Q: The target is a putative ATP-binding protein from Microbacteriaceae: MEIRIGIEHSAREITFESNQSAAEIETLLTDAFKSGVARFVDDRERVFLVNAEKITFLEIGEETQRRIGFVA

The starting nanobody is: QVQLVESGGGVVQPGRSLRLSCAASGFSGFFLSSGWYRQAPGKQRELVASIRYIRGRTNYADSVKGRFTISRDNSKNTMYLQMNSLKPEDTAVYYCATNAFDLSILRSGIHWGQGTQVTVSS

In silico complex, binder last:
């Protein structure tokens, strides 16, 4: 799934591919409410630590399907 | 779908207080941030106060600092704006807004209430 993250005071989105499931993402975000740090893992096992207080928007999935279009 | 309902607006004399409420319903997820905006006739909508969900950091417009307090009750999914020492220039339609992450679609988005009128006049 593609993950797109907006950060306060930044014009650039953080974008990466992740193999995490929807359930793993829910757990990650629940943990971020307690710790203040969202820990994402991309499809190459790289770890992204994001200050959860600074997240301005978050989108997970769907971009790959939009790019495909409809070819009969 | 997130629905936001404001309440607590009204007509009051200068120097009095009002408490606005914003109740959220209709989603499974959490708020990234929430805030109160206001729009006076002929003016642009402006941010009055905001609160971050994580650690509860608040921010206020200079014109309301020391008079207004934003707070939230997560058990009721409700945000409040305590407005003290009201002035005629605080007259506006007040809107609550929230940036909410919806777990069912894995996407955040901005949601607005319908607005509540606050009128401060003698």
């Amino acid at each position: 799934m593609e993950i797109r993250i907006g950060i306060e005071h930044s014009a650039r989105e953080i974008t990466f591919e992740s193999n995490q499931s929807a359930a793993e993402i829910e757990t990650l975000l629940t943990d971020a409410f307690k710790s203040g740090v969202a820990r994402f893992v991309d499809d190459r096992e790289r770890v992204f630590l994001v200050n959860a207080e600074k997240i301005t928007f978050l989108e997970i999935g769907e971009e790959t399907q939009r790019r495909i279009g409809f070819v009969a | 779908q997130v629905q936001l309902v404001e309440s607590g607006g009204g007509v009051v004399q200068p120097g009095r207080s009002l408490r606005l409420s914003c109740a959220a319903s209709g989603f499974s997820g959490f708020f990234l941030s929430s805030g109160w905006y206001r729009q006076a006739p002929g003016k642009q909508r402006e941010l009055v106060a905001s609160i971050r969900y994580i650690r509860g950091r608040t921010n206020y417009a200079d014109s309301v600092k020391g008079r207004f307090t934003i707070s939230r009750d997560n058990s009721k999914n409700t945000m409040y704006l305590q407005m003290n020492s009201l002035k005629p220039e605080d007259t506006a339609v007040y809107y609550c807004a929230t940036n909410a992450f919806d777990l069912s679609i894995l996407r955040s988005g901005i949601h607005w209430g319908q607005g509540t009128q606050v009128t401060v006049s003698s």

A: Every structure and binding change here is computed by a prediction model, not measured.

Q: With each chain numbered sequentially, do p.Arg52Ile, p.Ile54Arg, p.Leu103His and p.Arg107Met give the binder better affinity?

A: No, predicted affinity is poorer. In the parent sequence, binder Arg52 and Arg107 form salt bridges with target Glu8 and Glu59, while binder Ile54 rests against target Phe33 and Ala52. Losing both bridges and putting charge on that hydrophobic patch probably hurts, but the variant has no reliable pose.

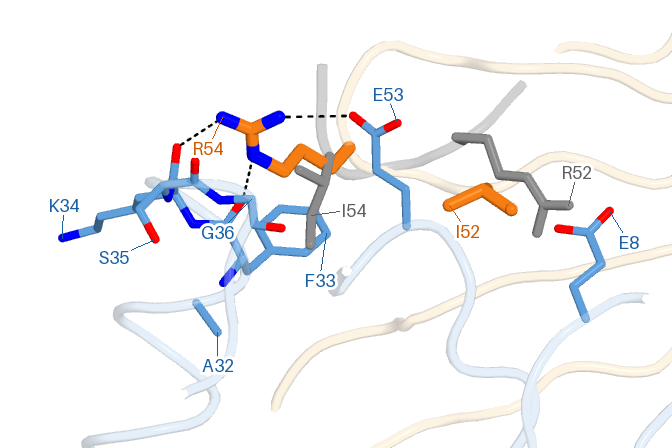
Mutations p.Ile54Arg and p.Arg52Ile, old side chains gray and new orange, beside target Glu8, Phe33 and Glu53 in blue. In every panel, a dashed line is a polar contact in that particular model; the description keeps to bonds found in a majority of the models.

Q: In which direction do p.Arg52Asn, p.Ile54Tyr, p.Phe101Leu and p.Arg107Lys push binding?

A: Downward, by prediction, and the new contacts are uncertain. Asparagine cannot keep the salt bridge to target Glu8, and leucine may cover target Leu29, Leu58 and Ile60 less fully than binder Phe101 does.

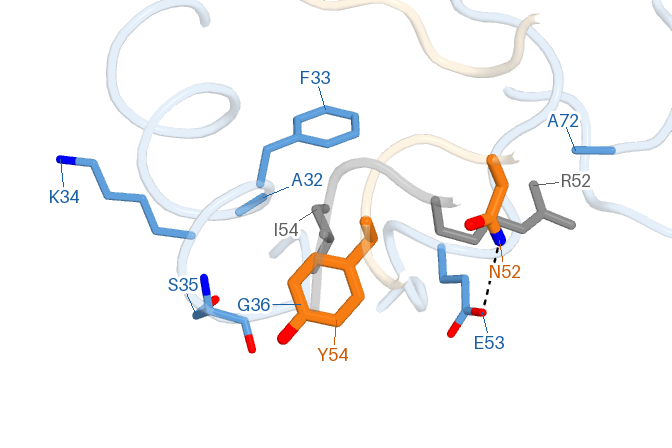
Mutations p.Ile54Tyr and p.Arg52Asn near target Phe33 and Glu53.

Q: Do p.Leu32Ile and p.Ile105Met undermine what the parent sequence does well?

A: No, predicted binding keeps pace, and the parent sequence stays. Binder residue 32 trades glancing contacts with target residues 55 to 57 for packing against target Phe33, while binder residue 105 stops brushing target Ile60. Binder Arg52 gains a hydrogen bond to target Ile55's backbone, without evident net benefit.

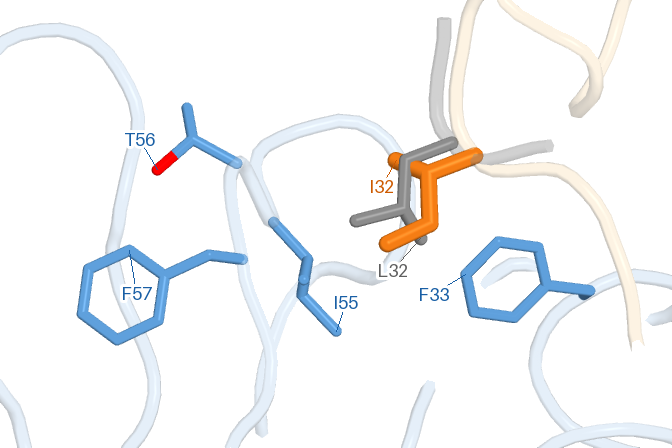
Mutation p.Leu32Ile near target Phe33, Ile55 and Phe57.

Q: Do p.Phe31Asn, p.Arg52Ala, p.Arg57Lys and p.Arg107Leu compromise recognition of the target?

A: Yes, modelled recognition suffers. No dependable pose emerges, but neutral residues replace the partners of target Glu8 and Glu59, a plausible cost on an acidic surface.

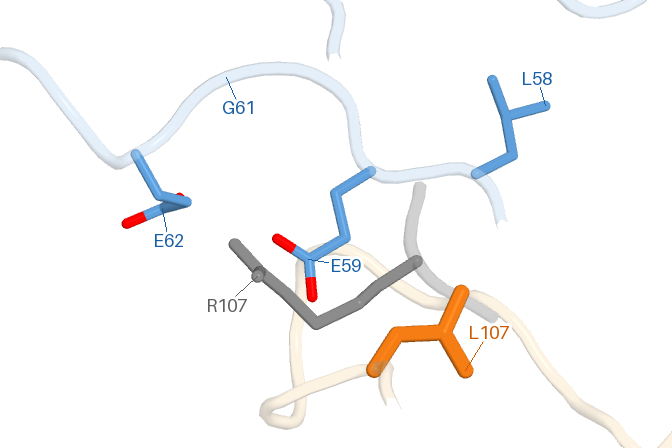
Mutation p.Arg107Leu, overlaid on the parent's pose, near target Glu59 and Glu62.

Q: What happens to binding with p.Arg55Ser and p.Ser108Leu?

A: Predicted binding decreases. Binder Arg55 only grazes target Ser35 and Gly36, whereas binder Ser108 hydrogen-bonds to the backbone of target Leu58, on a strand. Leucine adds bulk and lacks a hydroxyl, which may disturb that pairing, though the variant cannot be placed reliably.

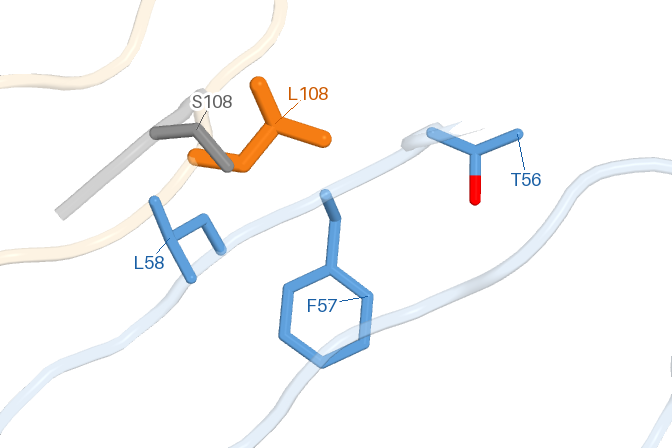
Mutation p.Ser108Leu, overlaid on the parent's pose, near target Phe57 and Leu58.

Q: Do p.Phe30Ile, p.Ile54Leu, p.Leu106Met and p.Ser108Ile leave binding unchanged?

A: No, computed binding goes down, with the pose unresolved. Three mutations reshape hydrophobic side chains that meet target Leu29, Phe33, Ala52 and Ile60, and the fourth removes the hydroxyl beside target Leu58. Their effects cannot be separated.

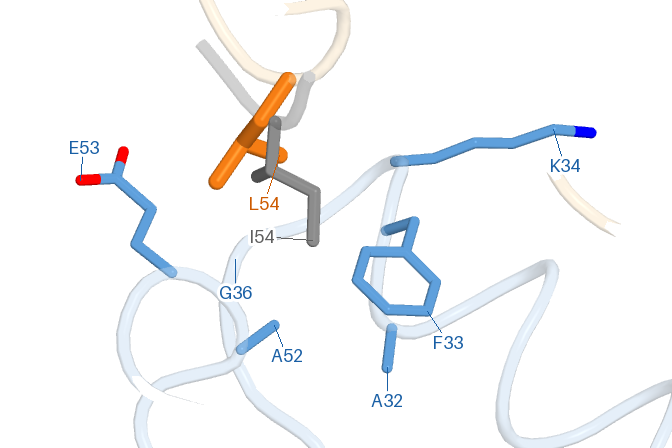
Mutation p.Ile54Leu near target Phe33 and Ala52.

Q: Do p.Leu103Asn and p.Arg107Glu give better affinity than the parent sequence has?

A: No, poorer affinity is expected. Binder Leu103 lies against target Glu26, and binder Arg107 pairs with target Glu59. The charge reversal could turn attraction into repulsion, although no trustworthy pose confirms it.

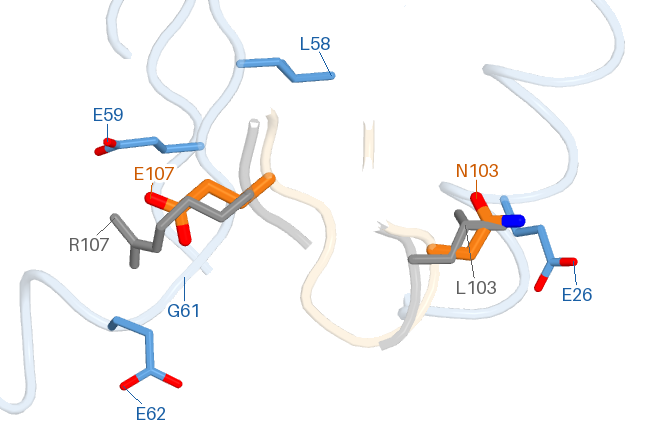
Mutations p.Arg107Glu and p.Leu103Asn, overlaid on the parent's pose, near target Glu59 and Glu26.

Q: Which way do p.Ile54Trp and p.Ser108Met move binding?

A: Downward in the prediction. The new geometry is unclear, but tryptophan may be too large beside target Phe33 and Ala52, and methionine too long beside target Leu58.

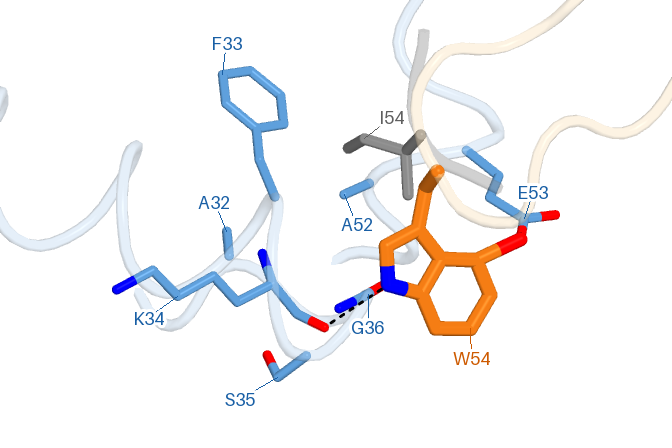
Mutation p.Ile54Trp near target Phe33, Ala52 and Glu53.

Q: Do p.Tyr53Leu, p.Arg57Ile, p.Arg107Ser and p.Ser108Asp undermine the parent sequence?

A: Yes, they weaken predicted binding and leave the pose in doubt. Removing binder Arg57 might ease repulsion from target Lys54, but this step also gives up the salt bridge to target Glu59 and adds an acid nearby.

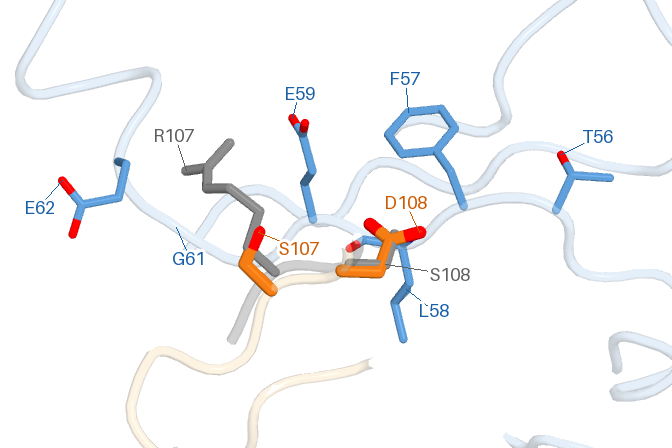
Mutations p.Arg107Ser and p.Ser108Asp, overlaid on the parent's pose, near target Leu58 and Glu59.

Q: Do p.Phe30Val, p.Arg52Lys, p.Leu103Phe and p.Ser108Thr compromise recognition?

A: No, predicted recognition improves, and this becomes the parent sequence. Binder Thr108 keeps serine's hydrogen bonds and adds packing against target Phe57 and Leu58, plausibly because threonine offers an extra methyl and suits strands. Binder Lys52 retains the bridge to target Glu8 and hydrogen-bonds to target Glu53's backbone. Binder Phe103 still meets target Glu26, while binder Val30 holds target Phe33 but loses Leu29. No single mutation can take the credit.

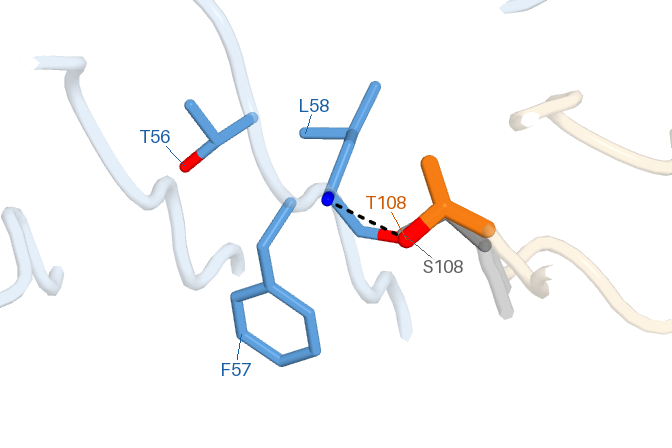
Mutation p.Ser108Thr near target Thr56, Phe57 and Leu58.

Q: Suppose p.Phe31Ile, p.Lys52Arg, p.Ile54Val and p.Phe103Leu come next. What happens?

A: Modelled binding decreases, and the pose shifts. Binder Arg52 pairs with target Glu53 instead of Glu8, binder Val54 leaves target Phe33, and binder Leu103 only skims target Glu26. Binder Asn99 also loses its hydrogen bond to target Thr56, so the cost may lie in the whole rearrangement.

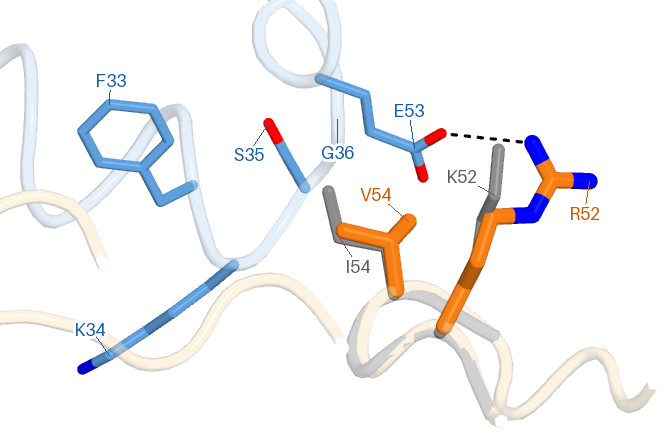
Mutations p.Ile54Val and p.Lys52Arg near target Phe33 and Glu53, with the parent overlaid on the new pose.

Q: Do p.Val30Leu and p.Phe31Ile leave binding unchanged?

A: No, predicted binding goes up, and both carry forward. Binder Leu30 reaches target Leu29 as well as Phe33, while binder residue 31 remains marginal. Leucine's longer reach along this hydrophobic helix face is the likelier explanation.

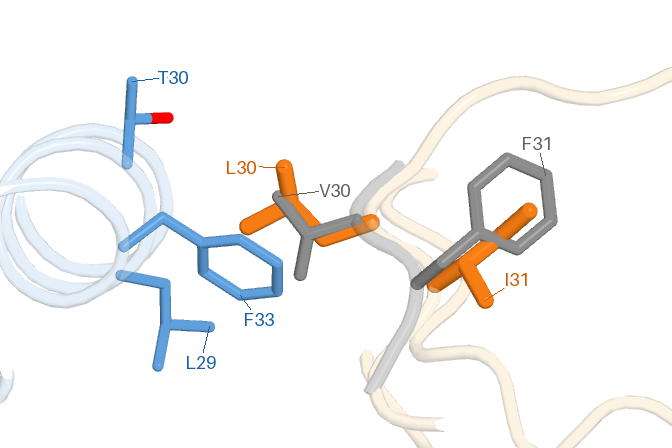
Mutations p.Val30Leu and p.Phe31Ile near target Leu29 and Phe33.

Q: Do p.Ile54Ala and p.Thr108Pro improve affinity?

A: No, predicted affinity is far poorer, with no credible pose. Proline lacks both the backbone NH and the hydroxyl that threonine can offer target Leu58, and alanine probably covers less of target Phe33 and Ala52.

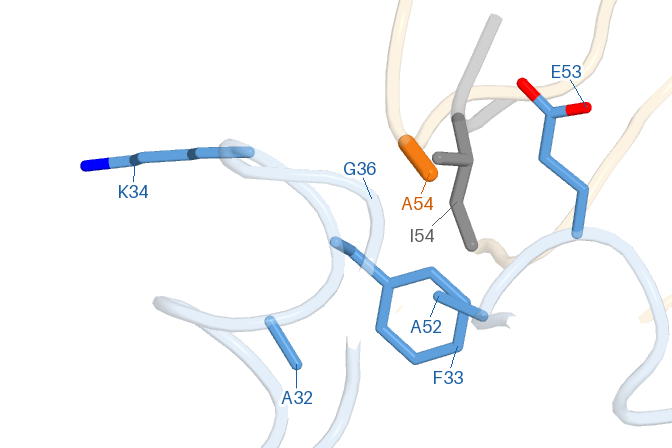
Mutation p.Ile54Ala near target Phe33 and Ala52.

Q: In which direction do p.Leu32Phe and p.Ile54Val push binding?

A: Upward, as modelled, giving a new parent sequence. Binder Phe32 spans target Phe33 and Ile55, where leucine meets only Phe33. Binder Val54 contacts target Phe33, Ala52 and Glu53, and binder Tyr53 now reaches Phe33 too. This fuller packing seems to outweigh binder Lys52 losing its hydrogen bond to target Glu53. The same valine appears in an earlier losing step, so context likely matters.

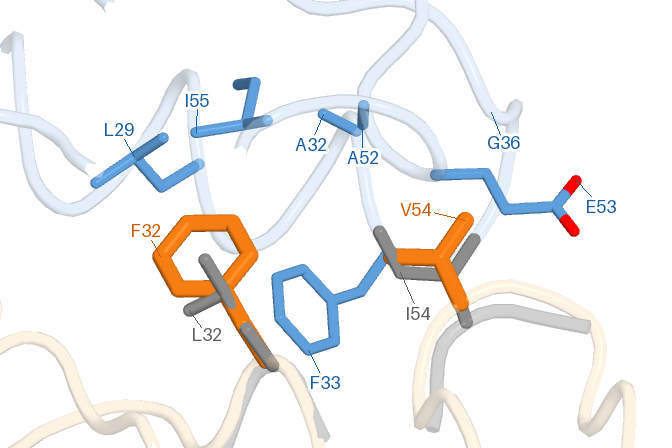
Mutations p.Ile54Val and p.Leu32Phe near target Phe33, Ala52 and Ile55.

Q: Do p.Phe101Trp and p.Ile105Leu undermine that parent sequence?

A: Yes, computed binding falls. Binder Trp101 keeps phenylalanine's contacts and adds target Glu26, while binder Leu105 makes no lasting contact. However, binder Tyr53 and Leu106 lose their packing against target Phe33 and Ile60, respectively, perhaps displaced by the larger ring.

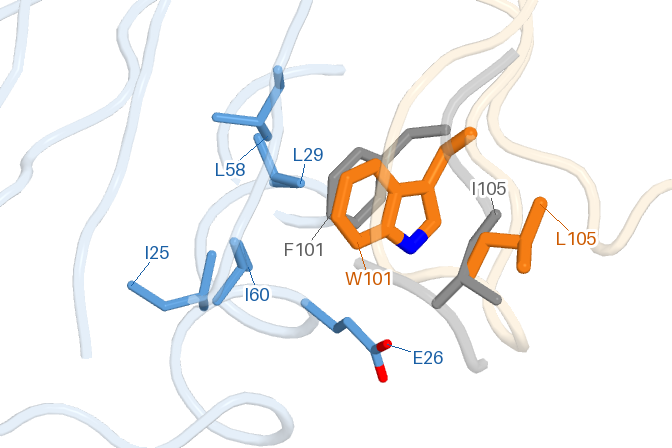
Mutations p.Phe101Trp and p.Ile105Leu near target Glu26, Leu29 and Ile60.

Q: Do p.Phe32Leu, p.Arg55Gly, p.Ser104Glu and p.Gly109Glu compromise recognition?

A: Yes, predicted recognition is compromised. The pose shifts, binder residue 55 loses its hydrogen bond to target Ser35's backbone, and binder Tyr53 leaves target Phe33. Binder Leu32 still packs there, and neither glutamate finds a steady partner. A new salt bridge from binder Arg57 to target Glu8 apparently cannot compensate.

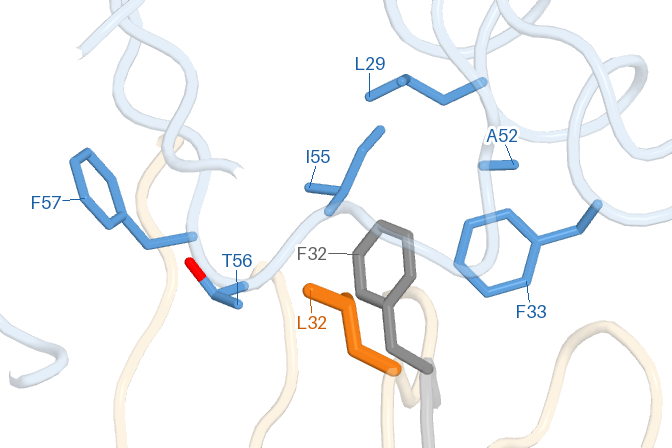
Mutation p.Phe32Leu near target Phe33, Ile55 and Thr56.

Q: Which design comes out best?

A: The one carrying p.Phe30Leu, p.Phe31Ile, p.Leu32Phe, p.Arg52Lys, p.Ile54Val, p.Leu103Phe and p.Ser108Thr: QVQLVESGGGVVQPGRSLRLSCAASGFSGLIFSSGWYRQAPGKQRELVASIKYVRGRTNYADSVKGRFTISRDNSKNTMYLQMNSLKPEDTAVYYCATNAFDFSILRTGIHWGQGTQVTVSS

Its predicted binding is far better than the starting design's, with moderate confidence in the interface.

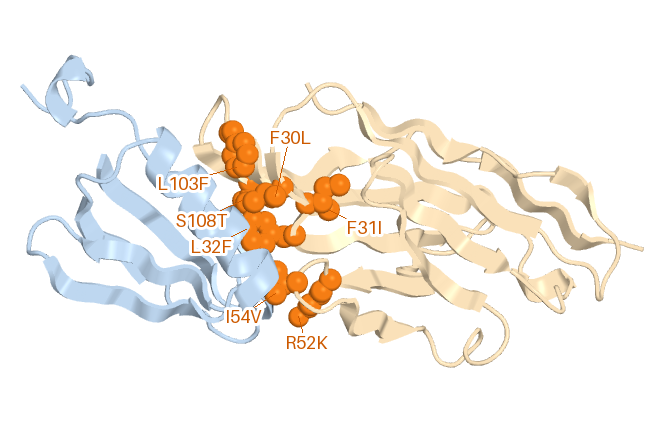
The final complex, target pale blue and binder pale orange, with side chains that differ from the start as orange spheres.

Q: What does this target want from a binder?

A: The predictions favor hydrophobic cover around target Leu29 and Phe33, supplied by binder Leu30, Phe32, Tyr53 and a compact Val54, with binder Phe101 extending it to target Leu58 and Ile60. They also favor CDR3 hydrogen-bonding along the target's strand, with binder Asn99, Thr108 and Leu106 meeting target Thr56, Leu58 and Ile60. Positive side chains at binder positions 52, 57 and 107 suit target Glu8, Glu53 and Glu59.

Because the mutations come in groups, the cautions are inferences: in the binder, avoid losing positive charge at 52, replacing Arg107, enlarging Phe101, putting bulky, charged or tiny residues at 54, or placing proline, an acid or a large hydrophobic residue at 108.